Interviewer: The target is a methyl-accepting chemotaxis protein from the Brucella/Ochrobactrum group: MTEQTIPANAEGLSNGKQKKETLLEQAKKANETASTVYAMIGICRAAAEFADDQDGYLLAQHVPANLSRVLETVNEMVLDMAEVLERVIIEERARA

The starting design is a 63-residue minibinder: MTYLEQASAALNSADTSRRLARRDIDDGDIKSLKKTLGDASGYIARAKEVLAKVVEVVGRNES

A model of the two together, with the target as the first chain:
Amino acid sequence: MTEQTIPANAEGLSNGKQKKETLLEQAKKANETASTVYAMIGICRAAAEFADDQDGYLLAQHVPANLSRVLETVNEMVLDMAEVLERVIIEERARA
Amino acid sequence: MTYLEQASAALNSADTSRRLARRDIDDGDIKSLKKTLGDASGYIARAKEVLAKVVEVVGRNES
Repeated sequence: MTEQTIPANAEGLSNGKQKKETLLEQAKKANETASTVYAMIGICRAAAEFADDQDGYLLAQHVPANLSRVLETVNEMVLDMAEVLERVIIEERARA
Repeated sequence: MTYLEQASAALNSADTSRRLARRDIDDGDIKSLKKTLGDASGYIARAKEVLAKVVEVVGRNES
């Protein structure tokens, strides 16, 4: 038995309770992620302007390392958005 | 599918600009870094616009 059978209902319920994201929810998160990345890069730009204006002053010396760390996080966020986009592409191909 | 291709291209361009910005950091080239971060900002803004369209299209398909 196992279910062969029961899983259809149990999986549906379990999926709902286990927070299964719809493609729409994933797309909305990707759009929010893009907004967050845009803000992060904006802060990075301001930091670079500060570092340039301060002629490499003491506080500005931390900017390169801090930017490197932030840009690594941006990389991960861009990869997450690309994964969502790939899923959308696959679903659109299946609909055609 | 054109919108999906546009979003993918914008993300790829943003990643390229990010890698160039990382190189600028490693080289200590703050003038170039300001430019490459500006490029990345523009590509992300484009990706954001297209992703908003993706949300709209996917939402219509589910309604």

Where do they meet?

Designer: The binder's two helices lie along a helical surface. The first mainly follows the target from Pro64 to Glu92, across hydrophobic residues such as Val78, Met81 and Leu85. The second mainly follows target Leu23 to Asp52, passing Tyr38 and Arg45. All structures and binding effects here are computed predictions, not measurements.

Interviewer: Call the best design so far the template. What does the binder swap D15L do to binding?

Designer: It enhances predicted binding and gives us a new template. Asp15 only grazes target Asn75, whereas leucine rests against Asn75, Val78 and Leu79. That largely nonpolar patch probably suits a hydrocarbon better than a charge. Binder Arg18 also gains a salt bridge to target Glu72.

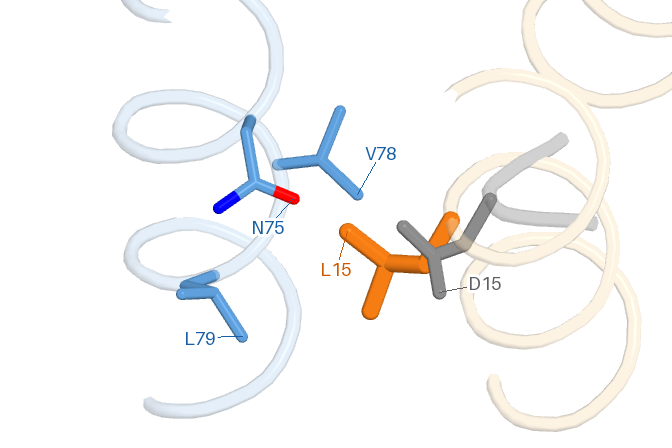
D15L beside target Asn75, Val78 and Leu79, with the old side chain gray, the new one orange and target residues blue. Each close-up shows one of several predicted models, with close polar atoms joined by dashes; some don't hold up in repeat predictions, and the text doesn't count them.

Interviewer: What is the net effect of V55Q?

Designer: No net effect is predicted. Glutamine keeps valine's contacts with target Ala27 and Lys28 and adds a hydrogen bond to Asn31. Binder Leu51 loses its packing against target Ala30 and Asn31, which may offset that.

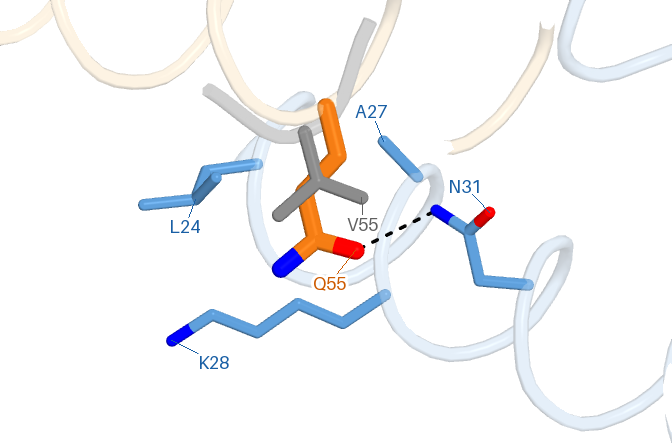
V55Q near target Ala27, Lys28 and Asn31.

Interviewer: Evaluate G38Y: better binder, worse binder, or equivalent?

Designer: Equivalent, as modelled. Tyrosine leans on target Arg45, which glycine hardly reaches, but binder Ser41 loses its hydrogen bond and packing with that arginine. The variant seems to trade one contact for another.

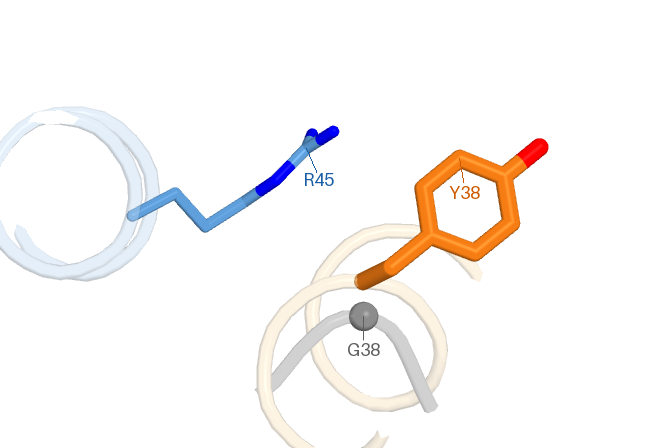
G38Y beside target Arg45.

Interviewer: Does L51M weaken the interaction?

Designer: No, the predicted interaction is essentially unaffected. Methionine, similarly nonpolar and close in size, meets target Ala30 and Asn31 as leucine does.

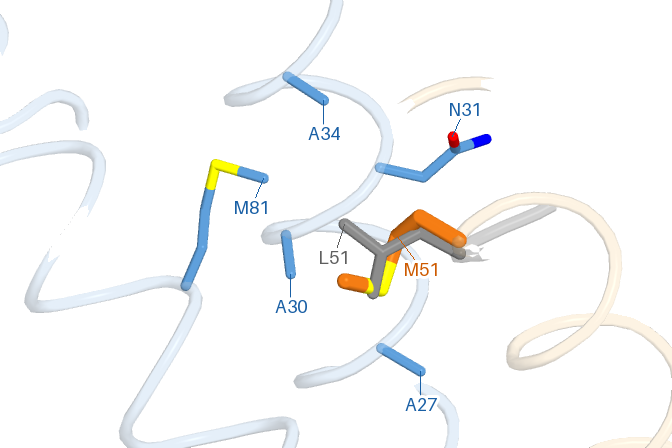
L51M near target Ala30 and Asn31.

Interviewer: Summarise the binding consequence of L15Y.

Designer: Reduced binding is predicted, so Leu15 stays. Tyrosine still touches target Asn75 and Leu79 but loses Val78, and binder Arg18 loses its salt bridge to target Glu72. A broad, rigid ring probably fits this patch less well than leucine.

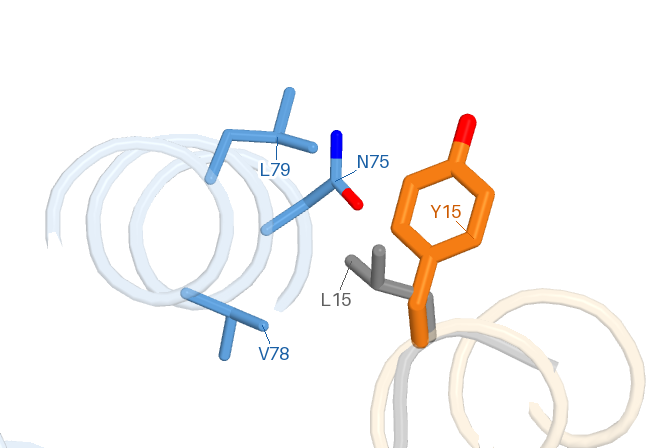
L15Y beside target Asn75, Val78 and Leu79.

Interviewer: What is the net effect when the template takes V55A?

Designer: Essentially none is expected. Alanine keeps target Ala27 and gives up Lys28, while binder Glu62 leaves target Leu24. Valine's extra bulk appears dispensable.

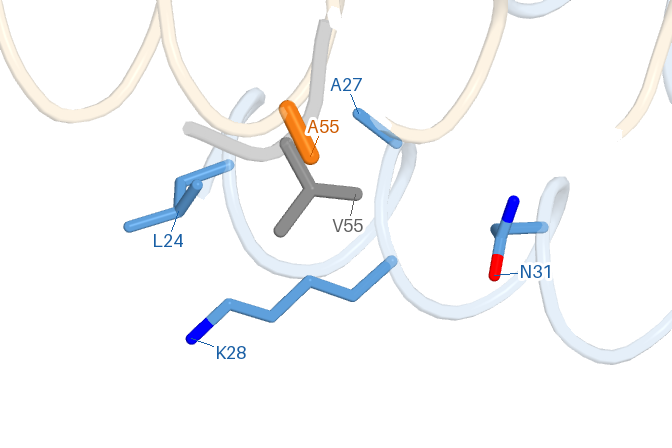
V55A near target Leu24, Ala27 and Lys28.

Interviewer: Is the E62K variant better, worse, or equivalent?

Designer: A worse binder, by prediction. Glu62 lies against target Leu24, while lysine finds no lasting partner. That loss may contribute, but the same contact disappears with V55A at no apparent cost, so it is not a full explanation.

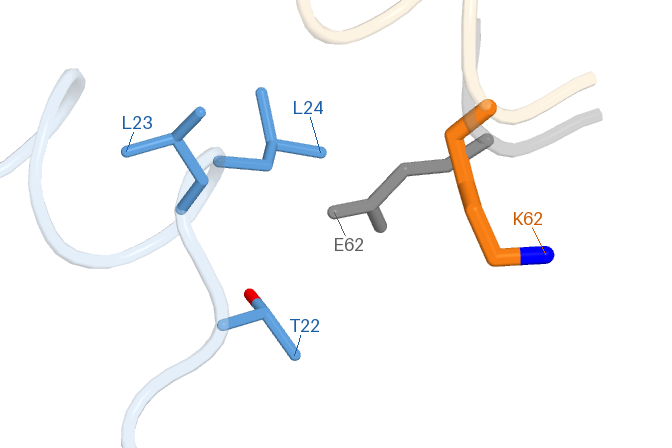
E62K near target Thr22, Leu23 and Leu24.

Interviewer: Does L37K weaken the interaction?

Designer: Yes, it is predicted to weaken it greatly. Leu37 nestles among target Cys44, Arg45 and Leu71, bridging both target stretches. The lysine variant cannot be placed reliably, so its contacts are unknown. The likely problem is burying a charge in a site suited to a hydrophobic side chain.

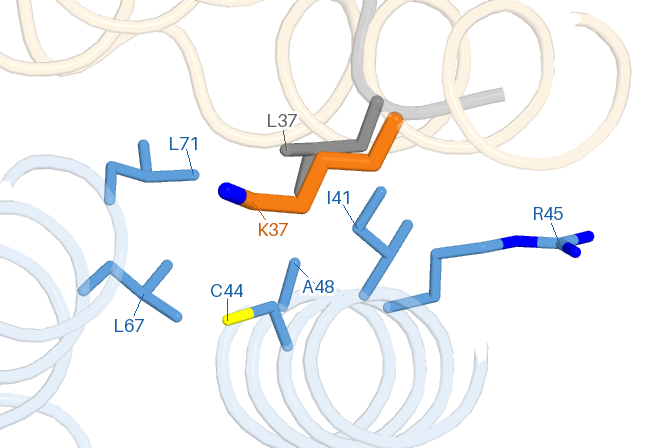
L37K with target Cys44, Arg45 and Leu71.

Interviewer: How would you sum up I25A?

Designer: Enhanced binding is predicted, and the swap joins D15L in the template. Isoleucine contacts target Pro64 and Leu67; alanine contacts Pro64 and Ser68. Binder Arg22 gains a hydrogen bond to target Ser68 and contact with Leu71, and binder Arg18 reaches target Val74. The smaller side chain may let this end of the helix settle closer.

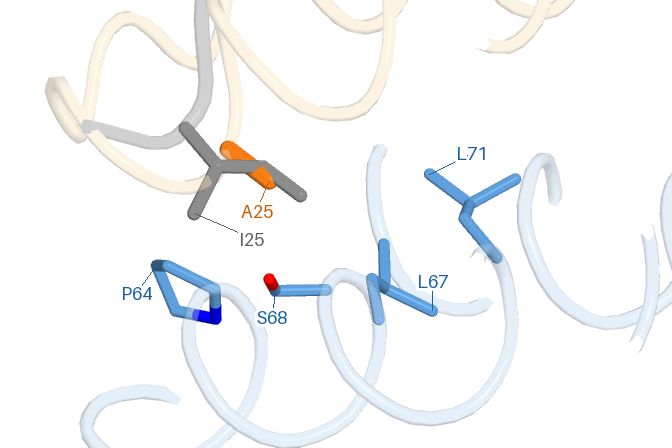
I25A beside target Pro64, Leu67 and Ser68.

Interviewer: And the net effect of A21I?

Designer: A large net loss in computed binding. Isoleucine presses against target Leu71, which alanine only brushes, but binder Arg18 loses contact with target Leu71 and Val74 and its salt bridge to Glu72. The added bulk probably disturbs how the helix sits.

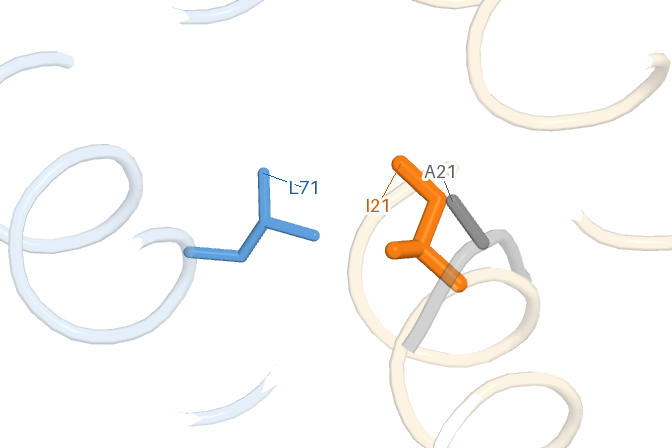
A21I beside target Leu71.

Interviewer: Evaluate A21L against the template.

Designer: A far worse binder, as predicted. Leucine holds no stable contact with the target, and farther along the helix, binder Leu4 loses target Val88 and Ile89 while binder Ala7 loses target Leu85. Together, these variants suggest that position 21 has little room, and Ala21 stays.

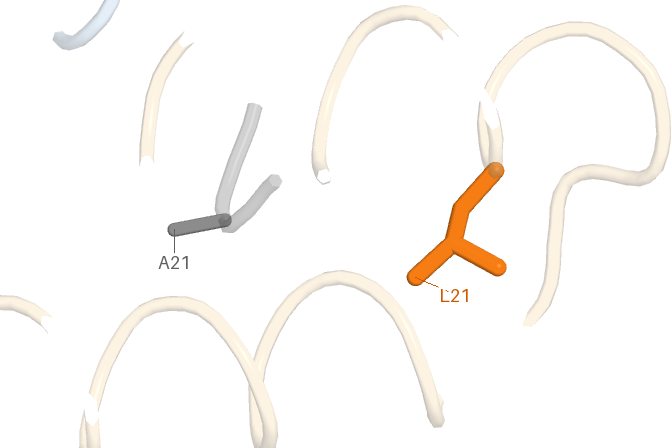
A21L with the old binder laid onto the new pose, and no target residue close enough to be drawn.

Interviewer: Does E62R weaken the interaction?

Designer: No, modelled binding is essentially unaffected. In this template, Glu62 touches target Leu24 and hydrogen-bonds to its backbone. Arginine instead forms salt bridges with target Glu91 and Glu92, though near the like-charged Arg95. Those replacement partners may explain why it is tolerated where lysine is not.

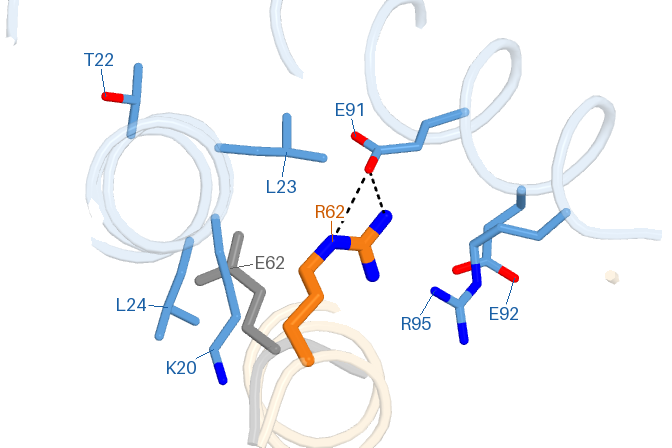
E62R among target Leu24, Glu91, Glu92 and Arg95.

Interviewer: Summarise what V55K does to binding.

Designer: Predicted binding is unaltered. Lysine keeps contact with target Lys28 but loses Ala27, and binder Leu51 loses target Asn31. Position 55 seems to accept quite different chemistries.

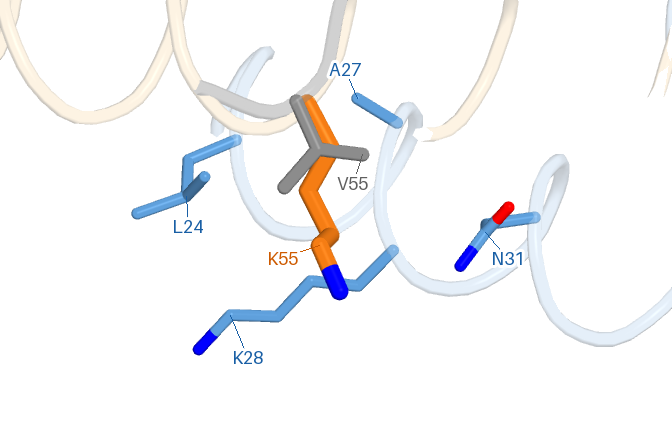
V55K near target Ala27, Lys28 and Asn31.

Interviewer: What is the net effect of L4A?

Designer: A net gain in predicted binding, so it enters the template. Alanine keeps leucine's contacts with target Val88 and Ile89 but releases Glu92. That glutamate now hydrogen-bonds to binder Thr2 in place of binder Asn61, and binder Glu5 meets target Ile89. Trimming the side chain plausibly makes room for its neighbours.

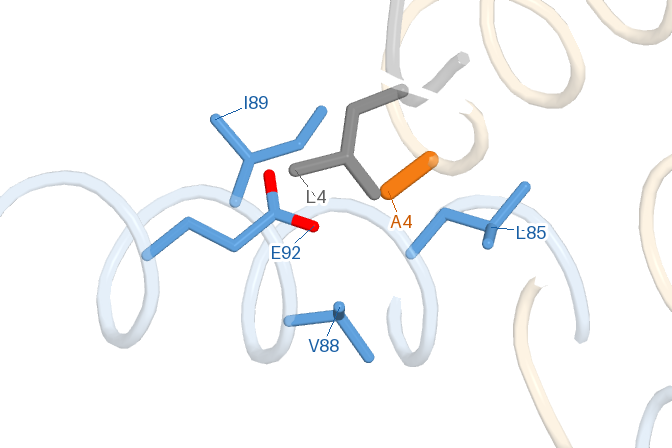
L4A beside target Val88, Ile89 and Glu92.

Interviewer: Is I30V better, worse, or equivalent?

Designer: Equivalent, by computation. Both side chains touch target Asp52, and valine adds Ala51, while binder Lys31 loses its packing against target Asp52. These small shifts appear to balance.

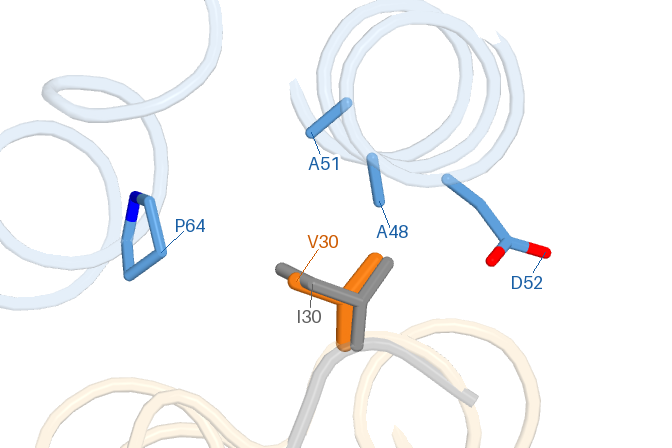
I30V near target Ala51 and Asp52.

Interviewer: Does S41D weaken the interaction?

Designer: No, it is expected to stay about the same. Serine hydrogen-bonds to target Arg45, and aspartate makes a salt bridge with it. The cost of stripping water from the new charge may cancel the attraction.

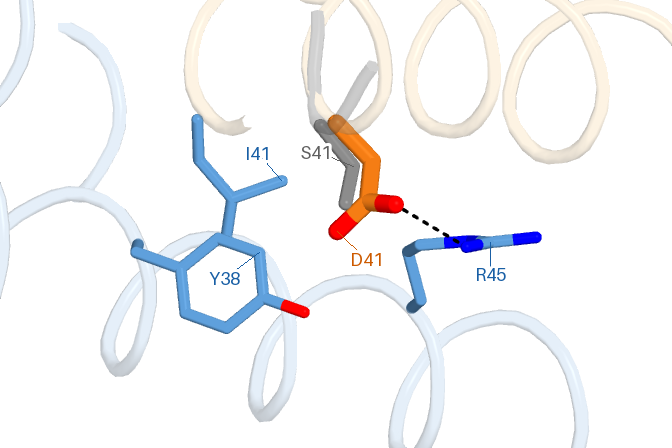
S41D near target Tyr38, Ile41 and Arg45.

Interviewer: What is the binding consequence of R18T?

Designer: Unaltered binding is predicted, so the template keeps Arg18. Threonine loses arginine's packing against target Leu71 and Asn75, but retains the Val74 contact and the hydrogen bond to Asn75, which may be enough.

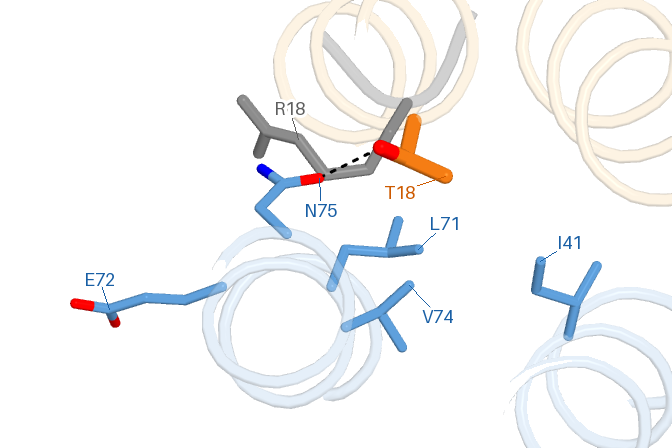
R18T beside target Leu71, Val74 and Asn75.

Interviewer: Which variant ranks highest overall?

Designer: The one carrying D15L, I25A and L4A. It is predicted to bind far better than the starting design, with a confidently modelled interface: MTYAEQASAALNSALTSRRLARRDADDGDIKSLKKTLGDASGYIARAKEVLAKVVEVVGRNES

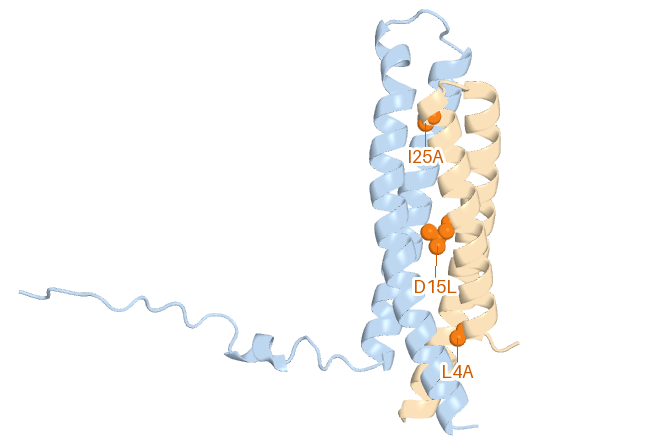
The whole final complex, with the target pale blue, the binder pale orange and the side chains changed by L4A, D15L and I25A as orange spheres.

Interviewer: So what does this target want from a binder?

Designer: The predictions favor a hydrophobic core, with binder Leu15 against target Val78 and Leu79, and binder Leu37 among target Cys44, Arg45 and Leu71. Binder Leu11, Ile44 and Val58 extend that surface, and salt bridges join binder Arg22 to target Glu72 and binder Lys34 to target Glu49 and Asp52, though no swap tests those positions.

They also favor small side chains at binder positions 4, 21 and 25, where alanine outranks the larger residues tried. Positions 18, 30, 38, 41, 51 and 55 tolerate their swaps without clear gain, even with an added hydrogen bond or salt bridge, and position 62 accepts glutamate or arginine. The choices to avoid, on these predictions, are above all bulk at 21 and lysine at 37, followed by aspartate or tyrosine at 15 and lysine at 62.